The starting design was a 64-residue minibinder modelled against a VOC domain-containing protein from Enterocloster bolteae, or possibly one domain of that protein.

Target sequence: MKEGSGLHHVALNVPDINKKMNLFKNVFGMAVTEIDGPDECPRQVWFDGGIQLISHPEDKGCSIAHIALTSRELKNYVTASEEFGADTLPRGENWLHFPDRLVIELMCEAENRSEVKSGQ

Starting binder sequence: QYRKLSPAELDAVAYDPEFVAWQRRRYGSGLAHLFSPEAAKHYDPEGLQKVRNRYRRDLEAAAQ

Structure prediction before any mutation:
């Protein structure tokens, strides 16, 4: 029996990341597991409840940026997704953009979450 | 079809304003976090090559 993908997290574009961070922490009781950017003005925040927040002040509303799925068979899913019409993105072949603008991040089980870090 | 670009050439593409603008139009403004200069620091060379080839095909098609 072939193993299916599981949900790892949902990434949300949010106009006020500090306000939304307080929402998930103080109302929904999630713990922050990682921050990208300065603590006082993050670019992104991850929670243990499977929520990723992405600062997107250009829009007034929230929207889904992408959904992350776990996989043991990354390359097979990429090939099948491309046959289903997905384009891969520059971040890596595990980033799939479908024609209706659904975006899937494939994560290998045992791999860390996909993130952008300022290294230099 | 399209030659494999060197690392320096790929860097030039990744930060090219026309390429960045094309990505935002092609994939939507809601993915700006994947196409920013900060994100470009972490692009995979093979992934970037594939997307650059799509960009070239779109440019050539528009020129017809």
């Amino acid at each position: 029996m072939k193993e299916g993908s599981g949900l790892h997290h949902v990434a949300l574009n949010v106009p006020d990341i500090n306000k939304k961070m307080n929402l998930f922490k103080n109302v929904f009781g999630m713990a922050v597991t990682e921050i990208d950017g300065p603590d006082e003005c993050p670019r992104q925040v991850w929670f243990d409840g499977g929520i990723q927040l992405i600062s997107h002040p250009e829009d007034k509303g929230c929207s889904i940026a992408h959904i992350a799925l776990t996989s043991r068979e990354l390359k097979n899913y990429v090939t099948a997704s491309e046959e289903f019409g997905a384009d891969t993105l520059p971040r890596g072949e595990n980033w799939l953009h479908f024609p209706d603008r659904l975006v899937i991040e494939l994560m290998c089980e045992a791999e860390n979450r996909s993130e952008v870090k300022s290294g230099q | 079809q399209y030659r494999k670009l060197s690392p320096a050439e790929l860097d030039a593409v990744a930060y090219d304003p026309e390429f960045v603008a094309w990505q935002r139009r092609r994939y939507g403004s809601g993915l700006a976090h994947l196409f920013s200069p900060e994100a470009a620091k972490h692009y995979d060379p093979e992934g970037l090559q594939k997307v650059r080839n799509r960009y070239r095909r779109d440019l050539e098609a528009a020129a017809q």

The binder gathered around the target's loop from D87 to E93. Y43, L48 and V51 lay against the target's P90, and the backbone of D44 hydrogen-bonded to that proline's backbone. R26 and R54 formed salt bridges with the target's D87, and K50 with its E82. Y27, from helix 2, rested on the target's L89 and H97, while the following loop placed L31, H33 and L34 against the target's V103, I54 and W95, respectively. All structures and binding effects described here are computed estimates that only experiments could confirm.

The first variant, G28K, decreased predicted affinity sharply. The binder's G28 sat in the loop just after helix 2, grazing the target's R101, and with lysine there the complex could not be modelled reliably. A positive charge near arginine, added bulk or the loss of glycine's backbone freedom could each have been responsible.

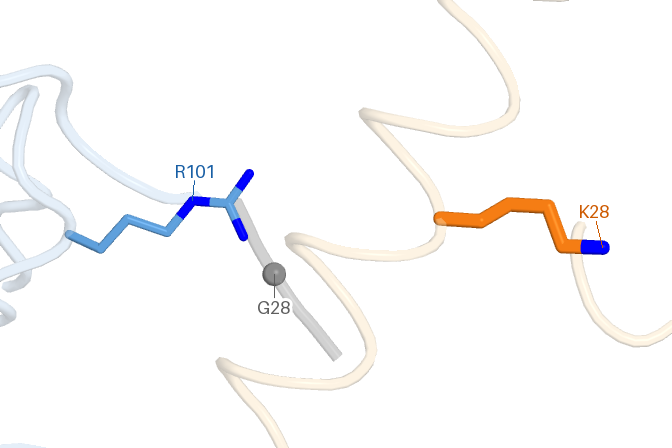
G28K overlaid on the earlier design's pose near the target's R101, with the old side chain gray, the new one orange and target residues blue. In every panel, a dashed line is a polar contact in that particular model; the discussion ignores those that don't recur across predictions.

With G47S, predicted affinity increased. Glycine in helix 4 had only brushed the target's L89 and P90, whereas serine nestled against P90 and G92 and hydrogen-bonded to the backbone of E93. The binder's H42 also gained a backbone hydrogen bond to the target's R91, although K50 lost its salt bridge. A small hydroxyl-bearing side chain seemed to fill a gap beside the loop, and this became the best design so far.

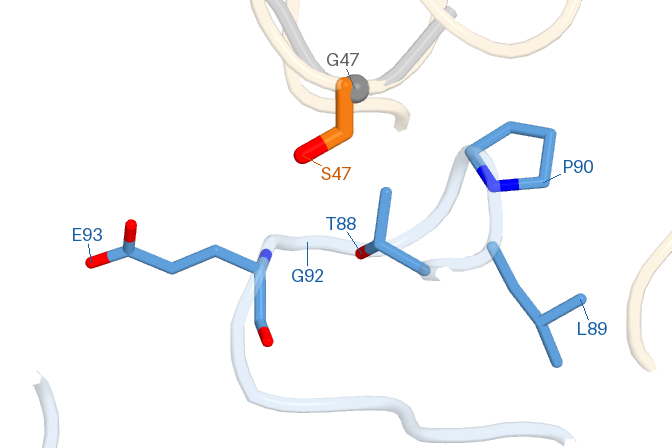
G47S beside the target's T88, L89, P90, G92 and E93.

L48V brought a large decrease in predicted affinity. Valine still met the target's P90, and the binder's F35 now reached it too, but Y27 lost its backbone hydrogen bond to the target's H97. These changes hardly explain so large an effect. Valine, shorter and less suited to a helix than leucine, may have supported helix 4 poorly.

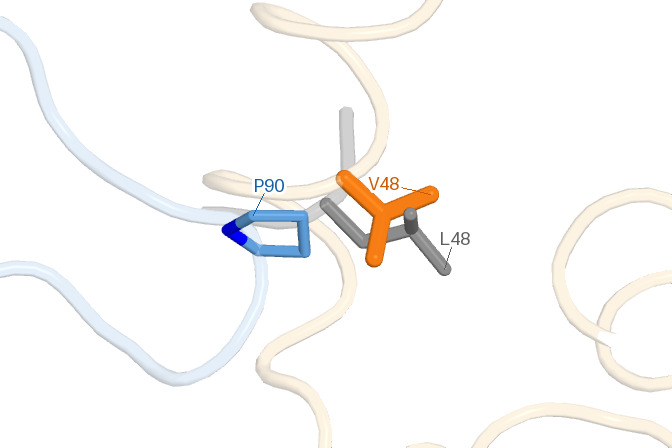
L48V next to the target's P90.

The double swap Q23M/R26K, in helix 2, increased predicted affinity. Methionine settled onto the target's P90, which glutamine had scarcely reached. At position 26, arginine's salt bridge with the target's D87 gave way to a backbone hydrogen bond to R101. The binder's F35 joined the cluster around P90 and K50 recovered its salt bridge, while E38 lost one with the target's R43. Better nonpolar cover for the proline is a plausible cause, but neither swap was tested alone. Both were carried forward.

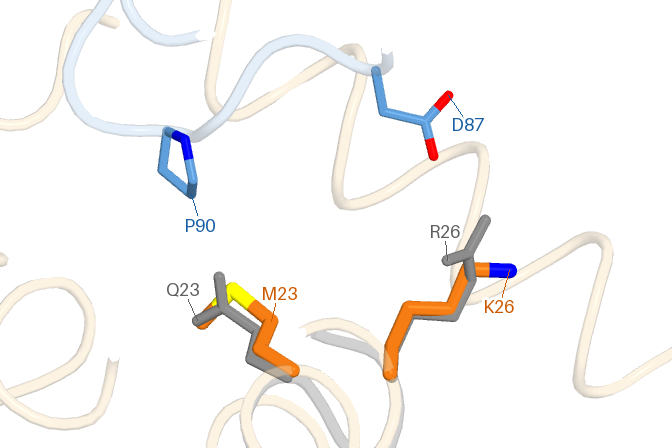
Q23M and R26K with the target's D87 and P90.

Predicted affinity was essentially unchanged by E38N. Glutamate in helix 3 had leaned on the target's R43, while the shorter asparagine only skimmed D36 and R43, and the binder's K50 again parted from the target's E82. Neither lost contact appeared to matter much, and E38 was retained.

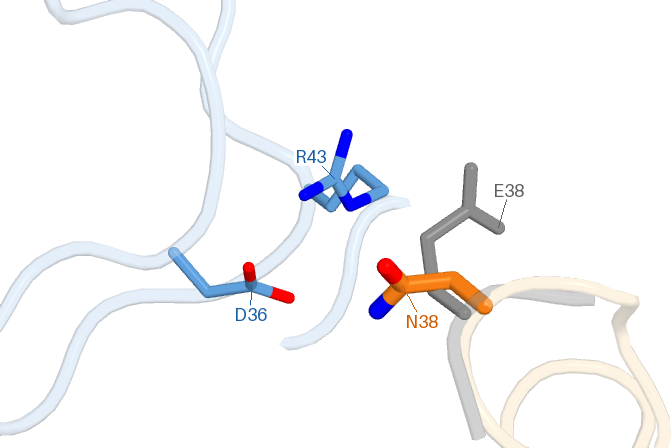
E38N near the target's D36 and R43.

K50L/R54Q, in helix 4, decreased predicted affinity greatly. Leucine could not pair with the target's E82 and only grazed T88. R54 had lain along the target's D87, formed a salt bridge with it and hydrogen-bonded to both the side chain and backbone of T88, but glutamine held no lasting contact. The binder's K26 and H42 also lost backbone hydrogen bonds, and new contacts from Y27, S29 and D44 did not compensate. Removing positive charge opposite an acidic patch was the likely cause, though this variant could not divide the cost between the swaps.

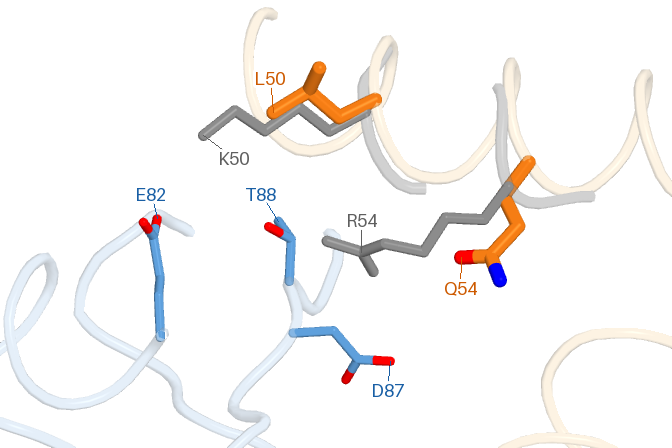
K50L and R54Q opposite the target's E82, D87 and T88.

For G28E, predicted affinity decreased steeply. Glutamate might have complemented the target's nearby R101, yet no dependable binding arrangement emerged. Since lysine had fared just as poorly, the difficulty probably lay in side-chain size or the loop's need for glycine more than in charge.

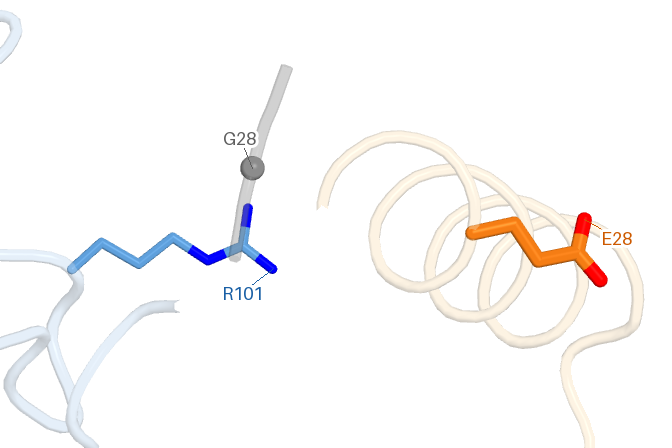
G28E overlaid on the earlier design's pose near the target's R101.

R25F left predicted affinity about where it was. This helix 2 residue hydrogen-bonded to the target's R101 through its backbone, and phenylalanine preserved that bond, which probably explains why so different a side chain was tolerated. The binder's K50 lost its salt bridge, and the swap was not kept.

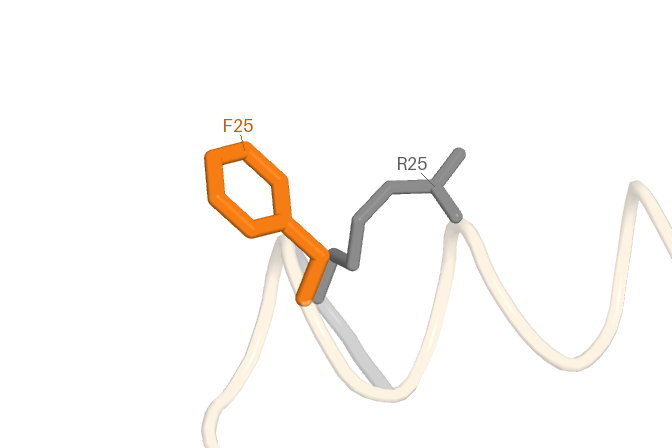
R25F, with no target residue close enough to be drawn.

G30A made no appreciable difference to predicted affinity. Alanine kept glycine's backbone hydrogen bond to the target's N13, while the binder's E38 regained its salt bridge and K50 lost its own. This loop position evidently had room for a methyl group, but glycine stayed.

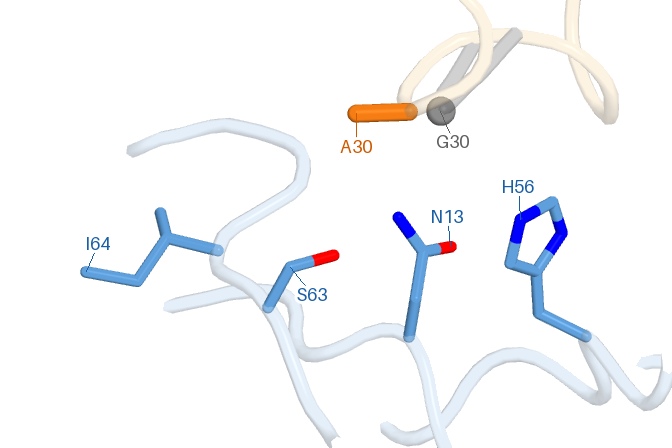
G30A among the target's N13, H56, S63 and I64.

An increase in predicted affinity followed V51T. Valine in helix 4 had rested on the target's L89 and P90. Threonine, similar in shape, kept the P90 contact and added a hydrogen bond to the backbone of T88. The binder's Y27 also came against the target's D87 and hydrogen-bonded to it. As at position 47, a small hydroxyl-bearing residue appeared to satisfy the loop's exposed backbone. The best design so far now included T51.

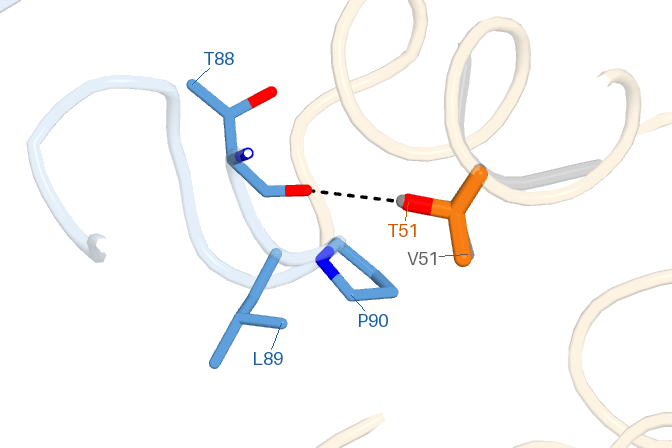
V51T against the target's T88, L89 and P90.

E38W/D44W decreased predicted affinity. W38 lay on the target's D36, removing a like-charge pairing there but giving up the salt bridge with R43. W44 kept the backbone hydrogen bond to the target's P90 and added contact with G92. The binder's Y43 reached the target's R91, while F35 left P90. The large rings may have disturbed the fit around the loop, although their separate effects were unresolved.

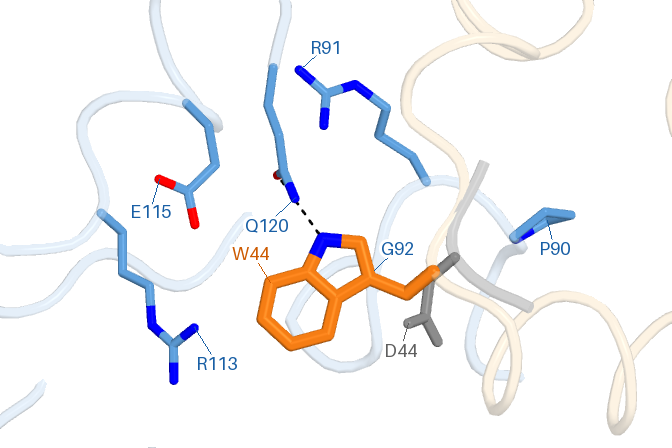
D44W near the target's P90, R91 and G92, with R113, E115 and Q120 also drawn.

With S47L, predicted affinity decreased. Leucine touched the target's P90, G92 and E93 but could not make serine's hydrogen bond. The binder's M23 and F35 also came away from P90, and T51 lost its bond to the target's T88. The larger side chain probably propped the surfaces apart, so contact gained at one position cost contact at others.

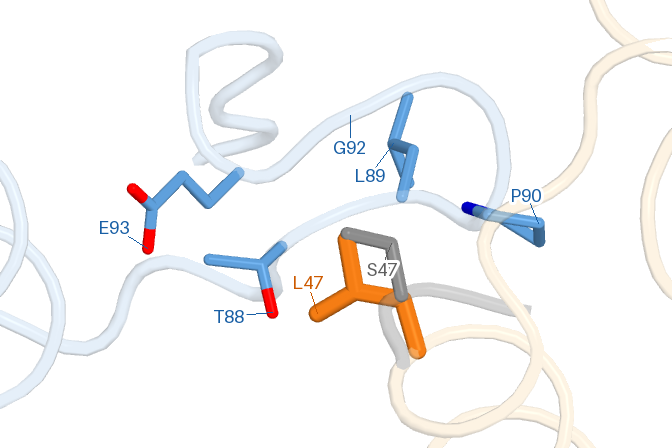
S47L beside the target's loop from T88 to E93.

The paired loop swaps L31F/L34I decreased predicted affinity. Phenylalanine kept leucine's contact with the target's V103 and extended to A65 and H66, while isoleucine met L89 in place of W95. Losing the tryptophan contact or crowding in the phenyl ring could account for the result. Both positions stayed hydrophobic, so shape presumably mattered too.

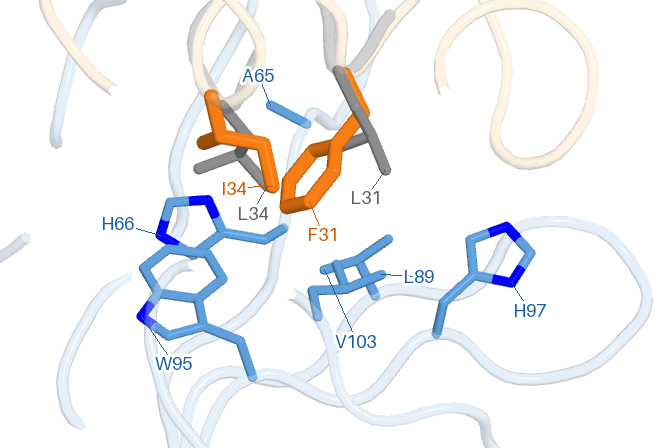
L31F and L34I among the target's A65, H66, L89, W95, H97 and V103.

Predicted affinity decreased markedly with K26F. Lysine had made a backbone hydrogen bond to the target's R101, but the phenylalanine variant could not be placed on the target with any certainty. Both arginine and lysine had been accommodated here, suggesting that a flexible, positive side chain suited the neighborhood of the target's D87 better than a rigid ring.

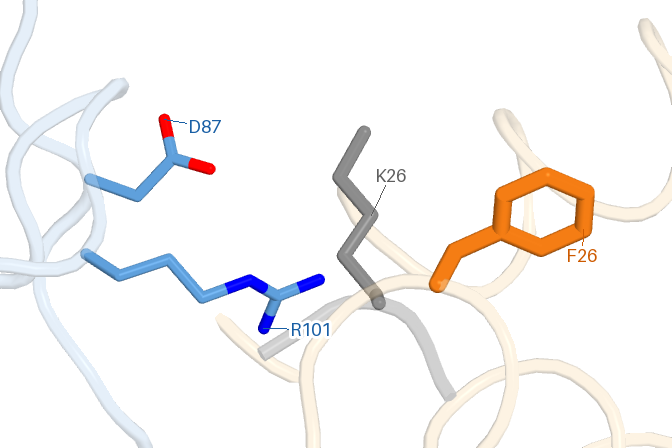
K26F overlaid on the earlier design's pose near the target's D87 and R101.

L31M held predicted affinity roughly level. Methionine maintained the contact with the target's V103 and also reached A65. A flexible hydrophobic chain apparently fitted this site without improving on leucine, which was retained.

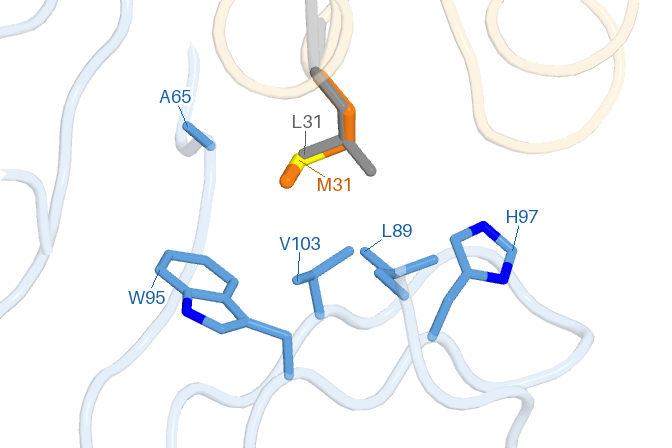
L31M near the target's A65, L89, W95, H97 and V103.

G28S/K50A produced a decrease in predicted affinity. Serine, like glycine, only brushed the target's R101, while alanine gave up the salt bridge with E82 and scarcely reached T88. That bridge had disappeared in other variants without evident cost, so suspicion fell on the loss of G28, but the pair did not isolate it.

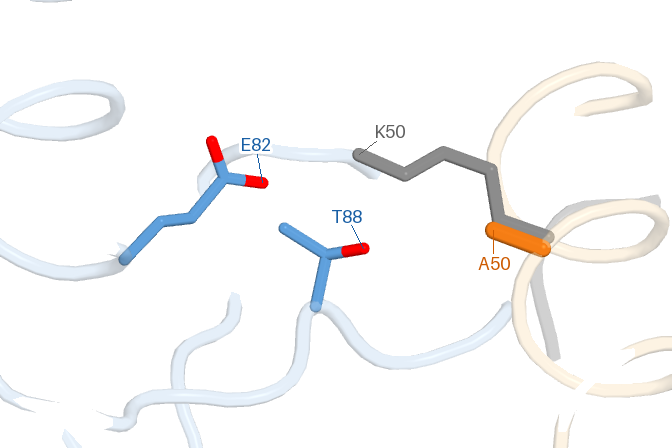
K50A opposite the target's E82 and T88.

S47W decreased predicted affinity drastically. Serine's close fit against the target's P90 and G92 and its bond to E93 gave way to a complex too uncertain to interpret. The series at position 47 suggested a tight space, which glycine underfilled, serine fitted, leucine strained and tryptophan far exceeded.

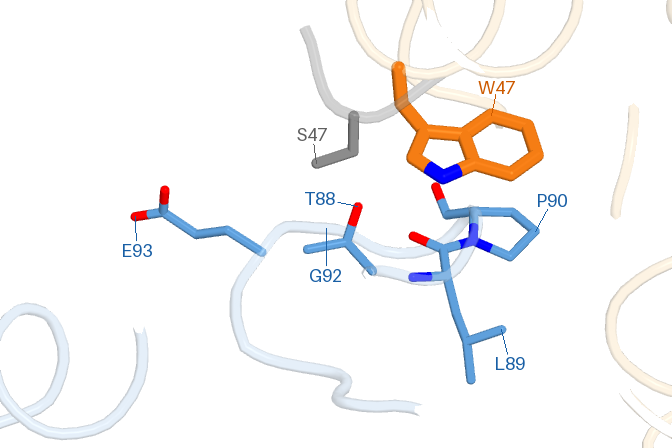
S47W beside the target's T88, L89, P90, G92 and E93.

On its own, R54Q decreased predicted affinity. Glutamine again kept none of arginine's contacts with the target's D87 and T88, and the binder's Y27 lost its hydrogen bond to D87. This isolated a contribution from R54, probably owed to its reach, charge and hydrogen-bond donors. The decrease was smaller than for K50L/R54Q, although that variant had been made before T51 was present.

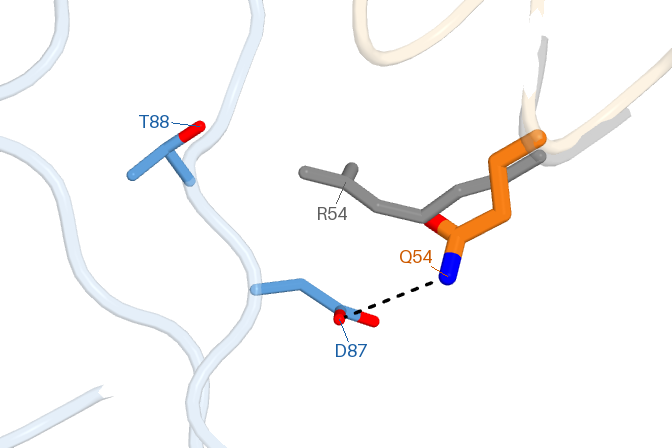
R54Q opposite the target's D87 and T88.

A32R had no clear effect on predicted affinity. Alanine in the loop had just grazed the target's H56, whereas arginine lay against it, hydrogen-bonded to it and formed salt bridges with E58 and D59. The binder's H33 engaged H56 as well. The contacts do not explain the lack of gain, though the cost of ordering and desolvating an arginine may have offset them. The swap was not kept.

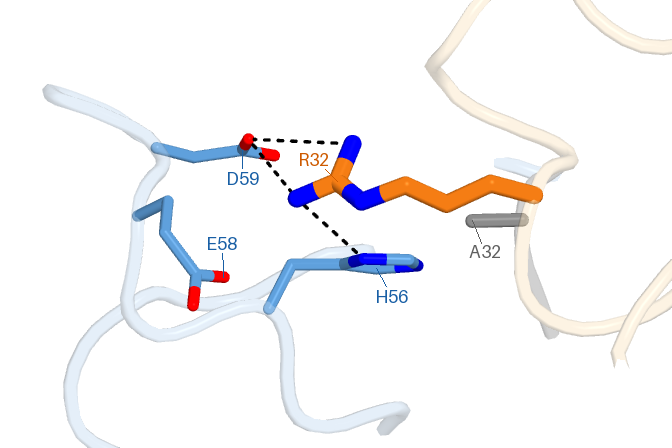
A32R near the target's H56, E58 and D59.

The best design overall carried Q23M/R26K/G47S/V51T. Its predicted affinity was far higher than that of the starting design, and its interface was modelled with confidence.

Final binder sequence: QYRKLSPAELDAVAYDPEFVAWMRRKYGSGLAHLFSPEAAKHYDPESLQKTRNRYRRDLEAAAQ

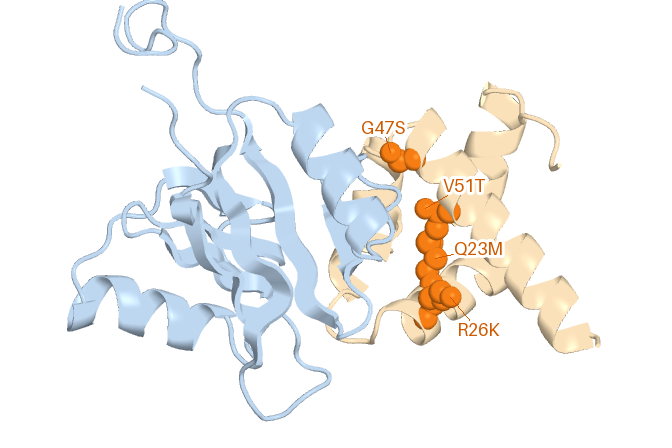
The whole final complex, with the target pale blue, the binder pale orange and the side chains that differ from the start as orange spheres.

For this target, the predictions favor a binder that closely embraces the loop from D87 to E93. The target's P90 is best surrounded by nonpolar surface, supplied here by M23, F35, Y43 and L48, with leucine strongly preferred to valine at 48. The loop's backbone calls for hydrogen-bonding partners: the main chain of D44 and the small hydroxyl-bearing side chains of S47 and T51. The target's D87 and T88 favor arginine at binder position 54, accompanied by Y27, with a flexible positive residue at 26. Leucine or methionine at 31 covers the target's V103, and leucine at 34 meets its W95.

The predictions argue against bulk at binder position 47, phenylalanine at 26, shortening R54 to glutamine and replacing G28, especially with a long charged residue. Positions 25, 30, 32 and 38 tolerated the single swaps tried, but extra salt bridges or broader contact did not reliably increase predicted affinity. The models favor modest changes that match the shape and hydrogen-bonding needs of the target's loop.